Engineer: The target is a lipoprotein from Scytonemataceae, possibly just one domain of it: MVSVKKSLCLNYAIALLYLLTSCSVPYQTVRIKDVRKLENINISKASSQGNIHSISIRGTGKLDGTANIGLIVDGKLYKSEKAHNSINFKWDNDWYSNTAVIRYSPIDVKSGELTIDYRFHN

The starting nanobody, numbered sequentially like the target, is: QVQLQESGGGLVQAGGSLRLSCTTSGLTNNGWEISWFRQAPGEEREFVGAILRSNGNTDYADSVKGRFTISRDNAKNTFYLQMNSLKTEDTAVYYCAAVDLLPPVRYDDYDYWGQGTQVTVSS

Co-folded model of the target and the binder:
């Protein structure tokens, strides 16, 4: 299989080699710095991407307690998940902006880890 | 059943200070977020800042950081916006809003809003 598939996508129309490669940007990872503190996470498309039409956001982790993970539009919660104990959520949304804000809001969290993976799609 | 009422607005000179209050009722758990927004004539509503009821954590818009402080008095179910070093561009109707963070939030009917209080900053 082709380990340099992203480069090949730009240079060749190769029928014999499955384009296991993608010209899209891979998922980016952000770790919540301190799960006991409110944190706004500003994420953006890669500079190489053109017009954005959707976004994928994945949350994984474990918390001793309860938090809210929200997607913010115009300063308001647009979409959220209750993050309690084992966290594994997926959002796939129409999205036309080059940026997004994810707000982590710990309501009663003693400890834990939480990772956000995101990908803008053009 | 959640009710919010802003008070404390008025006319103040640039460089001055003003404290707004948001008196709440019907907050049924400790997972509420209280937010302040403002809207000047002809402009879209702008986020000012927020506070978590549970732990007092705050967040602020860049335009007000260092000048505005949000605090709470849980015994009185009241939330405050202390506005210092006011500028003419801070002139707006100020709203408090509440959202319950414990159930999943949808983009419908879970946000509660006060009626607003006018703040006017004269030069």
């Amino acid at each position: 299989m082709v380990s340099v598939k992203k480069s090949l996508c730009l240079n060749y129309a190769i029928a014999l080699l499955y384009l296991l490669t993608s010209c899209s940007v891979p998922y980016q990872t952000v770790r919540i710095k301190d799960v006991r503190k409110l944190e706004n996470i500003n994420i953006s498309k890669a500079s190489s991407q053109g017009n954005i039409h959707s976004i994928s956001i994945r949350g994984t982790g474990k918390l001793d307690g309860t938090a809210n993970i929200g997607l913010i539009v115009d300063g308001k919660l647009y979409k959220s998940e209750k993050a309690h104990n084992s966290i594994n959520f997926k959002w796939d949304n129409d999205w036309y902006s080059n940026t997004a804000v994810i707000r982590y809001s710990p309501i009663d969290v003693k400890s834990g880890e939480l990772t956000i993976d995101y990908r803008f799609h053009n | 059943q959640v009710q919010l009422q802003e008070s404390g607005g008025g006319l103040v000179q640039a460089g001055g200070s003003l404290r707004l209050s948001c008196t709440t009722s019907g907050l049924t758990n400790n997972g509420w977020e209280i937010s302040w927004f403002r809207q000047a004539p002809g402009e879209e509503r702008e986020f000012v800042g927020a506070i978590l009821r549970s732990n007092g954590n705050t967040d602020y818009a860049d335009s007000v950081k260092g000048r505005f402080t949000i605090s709470r008095d849980n015994a009185k179910n009241t939330f405050y916006l202390q506005m210092n070093s006011l500028k003419t561009e801070d002139t707006a109707v100020y709203y408090c809003a509440a959202v319950d963070l414990l159930p999943p939030v949808r983009y419908d009917d879970y946000d509660y809003w006060g009626q607003g209080t006018q703040v006017t900053v004269s030069s």

Analyst: Every structure and binding outcome here is predicted rather than measured.

Engineer: The first candidate has E33L in CDR1 and P104D in CDR3. E33 forms a salt bridge with target R103, while P104 only grazes target S80. Is the pair likely to hurt the interaction?

Analyst: No, it should actually help. L33 rests against target L38 and R103, and D104 forms a salt bridge with target K82, though binder V105 loses its backbone hydrogen bond to target S80. Either the nonpolar contact or the new charge pair could explain the gain. This candidate becomes the incumbent.

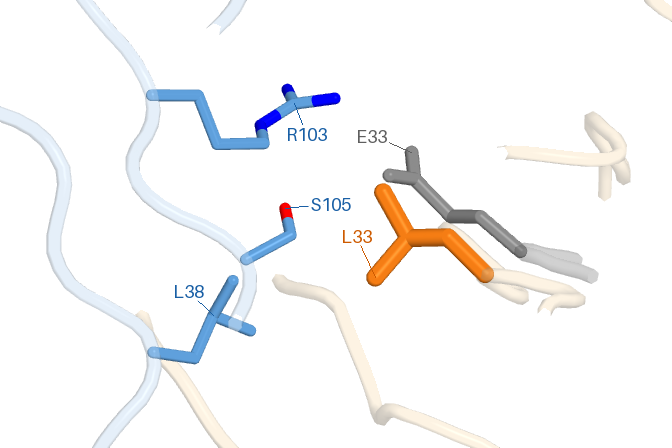
E33L beside target L38, R103 and S105, with the old side chain gray, the new one orange and target residues blue. Here and below, any dashes link polar atoms that lie close in one sampled model; some don't hold up in repeat predictions, and the text doesn't count them.

Engineer: Next come L52V and L101Y. In CDR2, L52 lies against target L38, S105 and P106. In CDR3, L101 touches target N68 and hydrogen-bonds to it through its own backbone. Say whether these raise binding.

Analyst: They don't; predicted binding falls sharply, and both are dropped. The complex can't be modelled reliably, so there are no new contacts to read. Valine may be too short, tyrosine too bulky, or both.

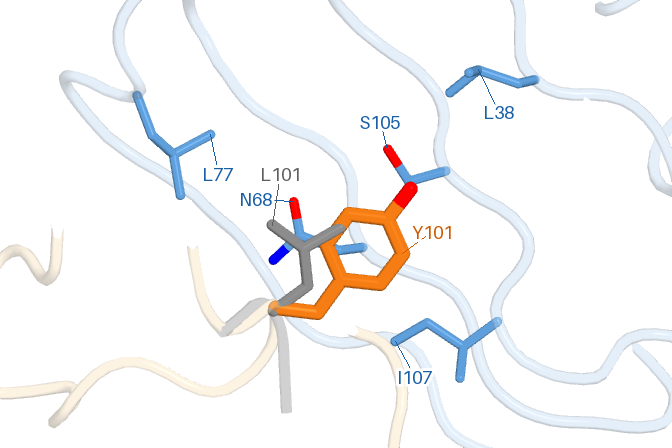
L101Y laid onto the earlier design's pose, near target L38, N68, L77, S105 and I107.

Engineer: N57 in CDR2 hydrogen-bonds to the backbone of target L38. Is N57Q expected to enhance or reduce affinity?

Analyst: It's expected to enhance it. Q57 bonds to the backbone of target R36 as well as L38, and leans on K37. The extra methylene probably lets the amide reach further along that loop. Binder L33 loses contact with target L38, and binder D59 loses a bond to the target N40 backbone, but this is the new incumbent.

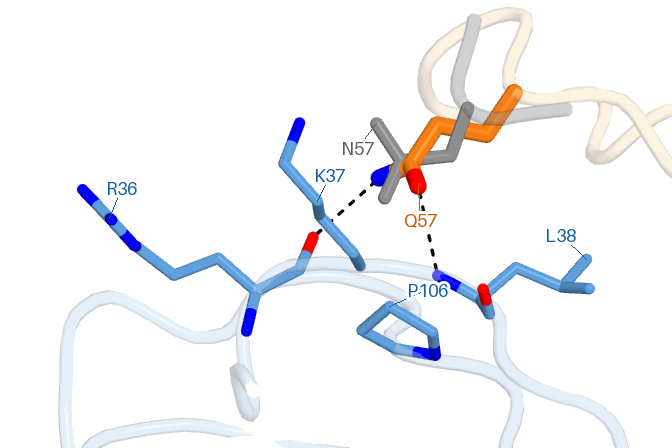
N57Q with target R36, K37, L38 and P106.

Engineer: In CDR3, P103 just brushes target K82, and V105 has no consistent contact. How do P103K and V105L affect the thermodynamic favourability of binding?

Analyst: It's predicted to go up, so both are kept. K103 only skims target N68 and S80. L105 sits against target L77, and its backbone hydrogen-bonds with target S80. That pairing with a strand may anchor CDR3, but removing a proline could also help the loop settle, so neither mutation gets sole credit.

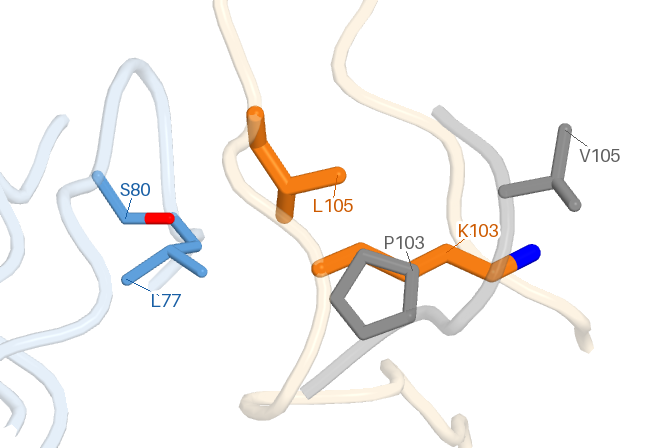
V105L and P103K near target L77 and S80, with the old binder laid onto the new pose.

Engineer: Binder Y107 in CDR3 now makes only glancing contact with target K79. Is Y107W likely to hurt?

Analyst: No, the interaction probably stays about the same. W107 finds no lasting partner, so the larger ring seems to add little. The incumbent stays.

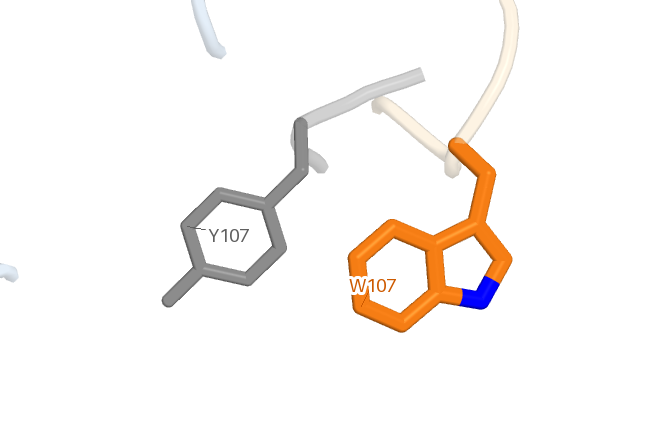
Y107W with the old binder laid onto the new pose and no target residue close enough to draw.

Engineer: Take L52H with L105A. L52 covers target L38, S105 and P106, while binder L105 touches target L77 and bonds to S80. Do they raise binding?

Analyst: They don't; the prediction is far worse, with no trustworthy bound arrangement, and neither is kept. Histidine brings a polar ring to a largely nonpolar patch, and alanine removes most of a hydrophobic side chain. Both poor candidates that replace L52 suggest it matters, but each carries another mutation.

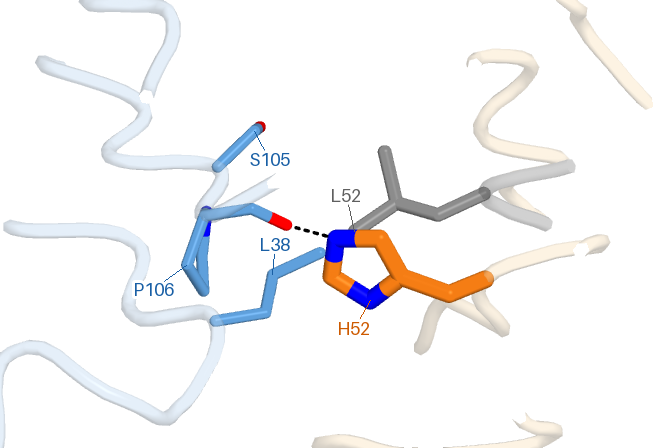
L52H with target L38, S105 and P106.

Engineer: T58 in CDR2 lightly touches target L38, and L102 in CDR3 rests on target I107. Are T58S and L102G expected to enhance or reduce affinity?

Analyst: They're expected to reduce it greatly, so the incumbent stands. S58 has no stable contact, and G102 only grazes target K82 and I107. Binder D59 also loses its salt bridge to target R103, and binder L105 comes off target L77. Glycine is the likelier cause, since it removes a hydrophobic contact and can loosen the loop, though it isn't isolated here.

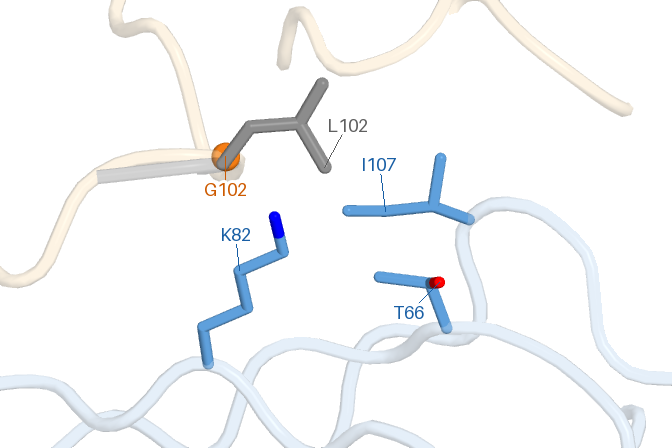
L102G with target T66, K82 and I107.

Engineer: What does L105W alone do to the favourability of binding? That leucine has the contact with target L77 and the backbone pairing with S80.

Analyst: In the prediction it's essentially unaffected. W105 lies against target L77 and S80, without the hydrogen bonds. The site appears to have room for a big ring but offers no net reward for it. Leucine stays.

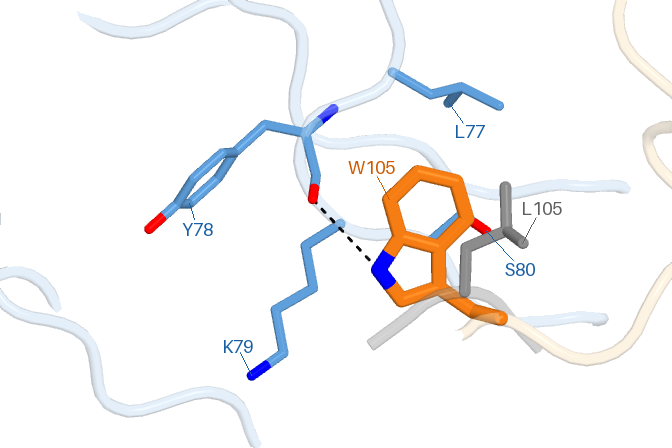
L105W with target L77, Y78, K79 and S80.

Engineer: Now L101I and L105V. L101 touches and bonds to target N68, as binder L105 does with target L77 and S80 respectively. Are they likely to hurt?

Analyst: No, binding probably stays about level, and the incumbent remains. I101 keeps the N68 interactions and adds contact with target I107. V105 keeps what leucine had, although binder V99 loses touch with target L77. Similar aliphatic side chains plausibly preserve the backbone bonding. It also cautions against crediting the earlier gain to V105L alone.

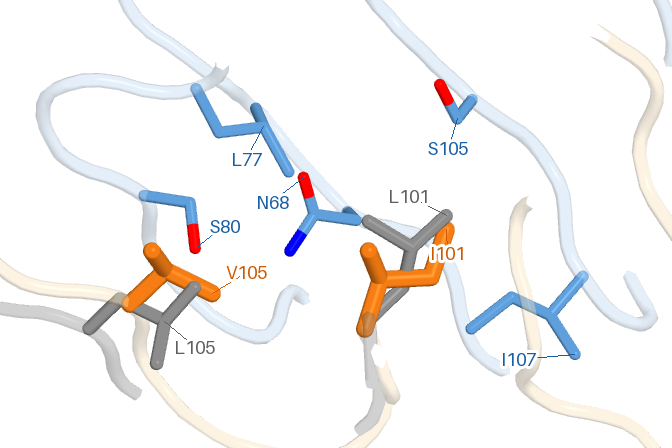
L101I and L105V with target N68, L77, S80, S105 and I107.

Engineer: Back to L102, which sits against target I107. Say whether L102D raises binding.

Analyst: It doesn't; it lowers predicted binding steeply and is discarded. D102 gains a salt bridge and a backbone hydrogen bond with target K82, but gives up I107, and binder L52 loses contact with target S105. An exposed charge pair competes with water, and apparently can't replace a hydrophobic side chain here. That fits the glycine result too.

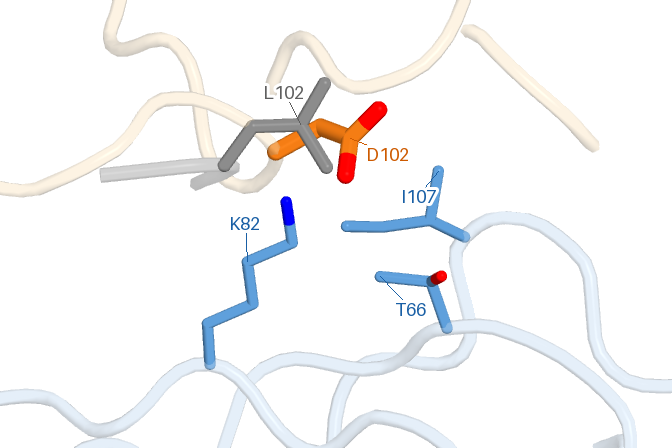
L102D with target T66, K82 and I107.

Engineer: Consider L33E with L105W. L33 now only brushes target R103, while binder L105 still meets target L77 and S80. Is the expected effect on affinity enhancing or reducing?

Analyst: Neither, so the incumbent holds. E33 restores the salt bridge to target R103, which binder D59 now also leans on. W105 touches target L77, this time keeping the S80 hydrogen bonds. Since L105W alone is also neutral, leucine and glutamate seem roughly interchangeable at binder position 33.

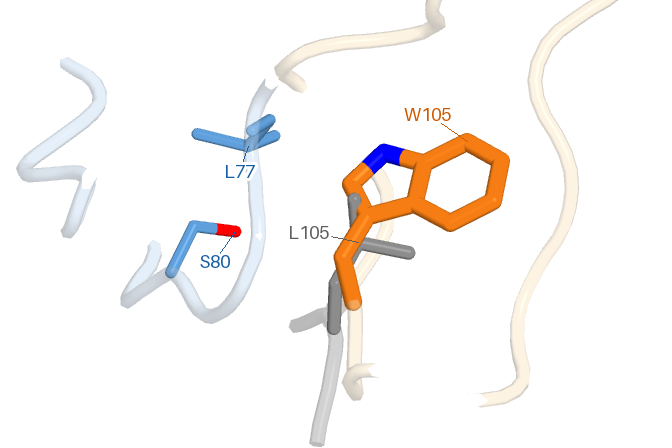
L105W with target L77 and S80.

Engineer: Q57 bonds to the backbone of target R36 and L38 and touches K37 and L38. D111 in CDR3 grazes target K76. How do Q57E and D111A affect the favourability of binding?

Analyst: It's computed to go far down, and neither is kept. E57 retains only the K37 contact, and A111 has no steady partner. Binder L33 settles against target R103, but binder D59 loses its salt bridge there and framework F47 leaves target G75. Unlike an amide, a carboxylate can't donate hydrogen bonds to backbone carbonyls, which may be the problem, though D111A could contribute.

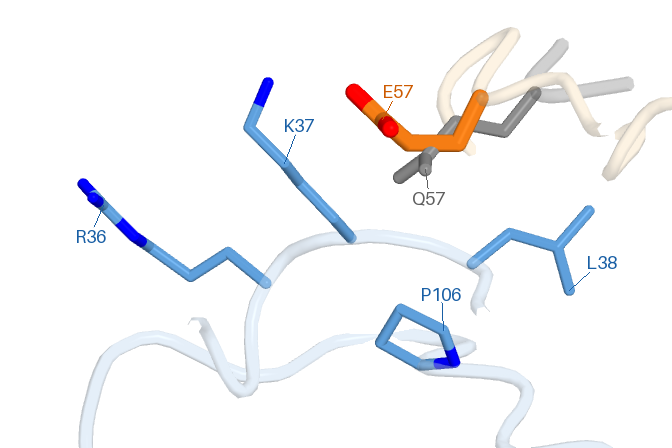
Q57E with target R36, K37, L38 and P106.

Engineer: Suppose Q57E comes with L105T instead, replacing the glutamine on the target's R36–L38 loop and the leucine at target L77 and S80. Is that likely to hurt?

Analyst: Yes, it likely hurts badly, so the incumbent stays. E57 again touches only target K37, and the same shifts recur at binder L33, F47 and D59. T105 hydrogen-bonds to target S80 but loses L77. Binder F37 leaves target K76, while binder L102 gains a backbone bond to target K82. The repetition points toward Q57E, despite the positive charges on that loop, although it never appears alone.

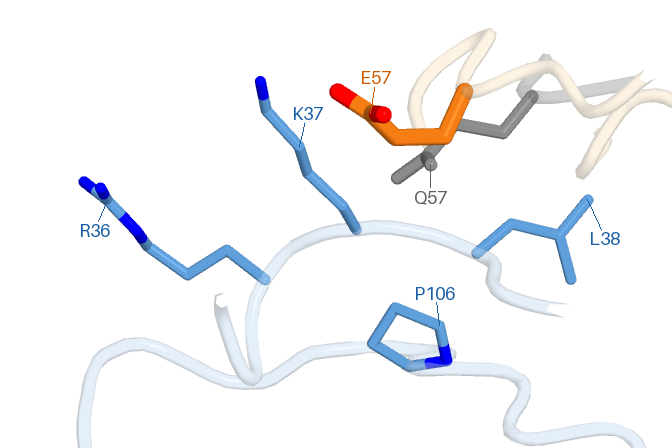
Q57E from this candidate, with target R36, K37, L38 and P106.

Engineer: In CDR3, L102 rests on target I107 and R106 skims target K79. Do L102I and R106M raise binding?

Analyst: They don't; predicted binding is flat, and neither is adopted. I102 lightly touches target K82 and I107, and M106 brushes target Y78 and K79. Isoleucine may preserve the hydrophobic bulk that glycine and aspartate lack, but its faint contacts don't fully explain the tolerance.

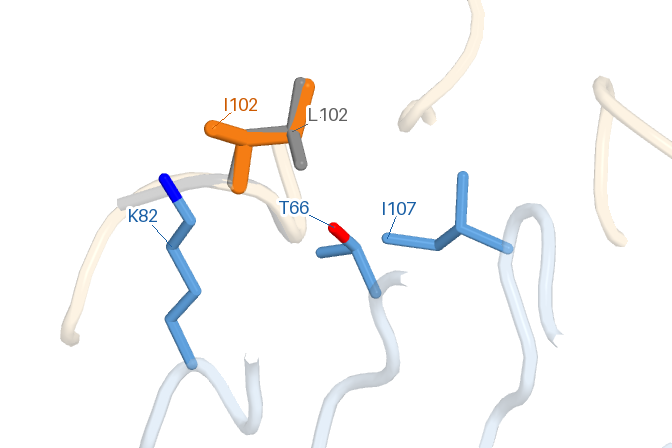
L102I with target T66, K82 and I107.

Engineer: L101 lies against target N68 and bonds to it through the backbone. Is L101R expected to enhance or reduce affinity?

Analyst: It's expected to reduce it severely, and it is dropped. No dependable complex emerges, so the reason is an inference: a long, charged side chain may not fit a site that accepts leucine and isoleucine. The poor candidate containing tyrosine is consistent with that.

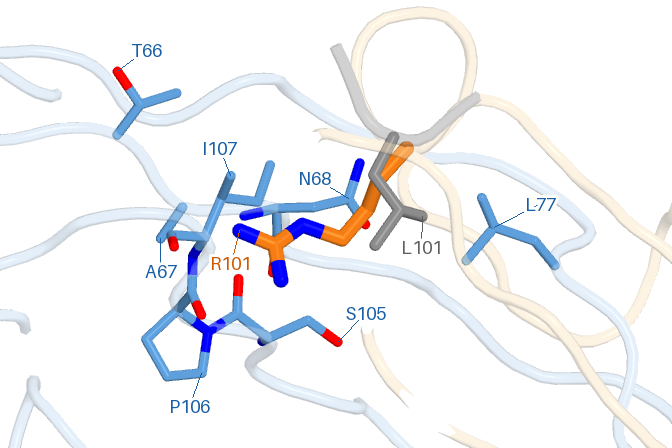
L101R laid onto the earlier design's pose, near target T66, N68, L77, S105 and I107.

Engineer: Which design is best overall?

Analyst: The incumbent with E33L, N57Q, P103K, P104D and V105L. It has a confidently modelled interface and is predicted to bind far better than the start: QVQLQESGGGLVQAGGSLRLSCTTSGLTNNGWLISWFRQAPGEEREFVGAILRSNGQTDYADSVKGRFTISRDNAKNTFYLQMNSLKTEDTAVYYCAAVDLLKDLRYDDYDYWGQGTQVTVSS

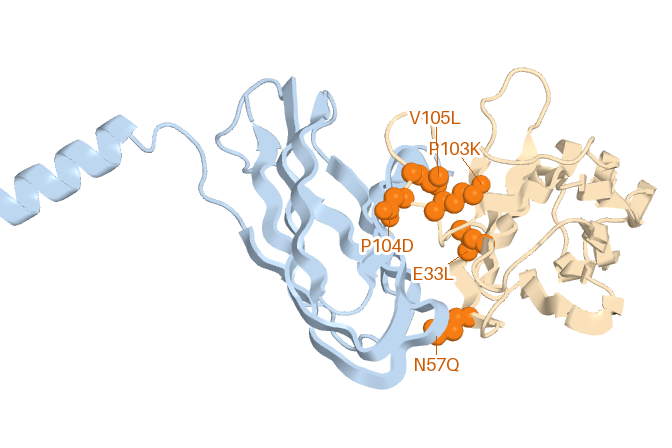
The final complex, with the target pale blue, the binder pale orange and side chains that differ from the start as orange spheres.

Engineer: What does this target want from a binder?

Analyst: The predictions favor hydrophobic contact combined with backbone hydrogen bonds. In CDR2, they favor glutamine at 57 along the target's R36–L38 loop and, less certainly, leucine at 52. Binder S54 and N55 bond to the backbone of target I107 and P106, and binder D59 engages target N40 and R103, though none of these is varied.

In CDR3, they favor leucine or isoleucine at 101 and 102, beside target N68 and I107. Binder position 105, over target L77, accepts valine, leucine or tryptophan. Binder D104 ends up bonded to the target K82 backbone, but near the like charge of target E81. Framework F37, F47 and W113 cover target G75 and K76, while binder positions 33, 106 and 107 look more forgiving.

The clearest things to avoid in the binder are arginine at 101 and aspartate at 102. Glutamate at 57 and glycine at 102 are also suspect, on evidence from paired mutations. A new salt bridge is not predicted to make up for losing a well-placed hydrophobic side chain.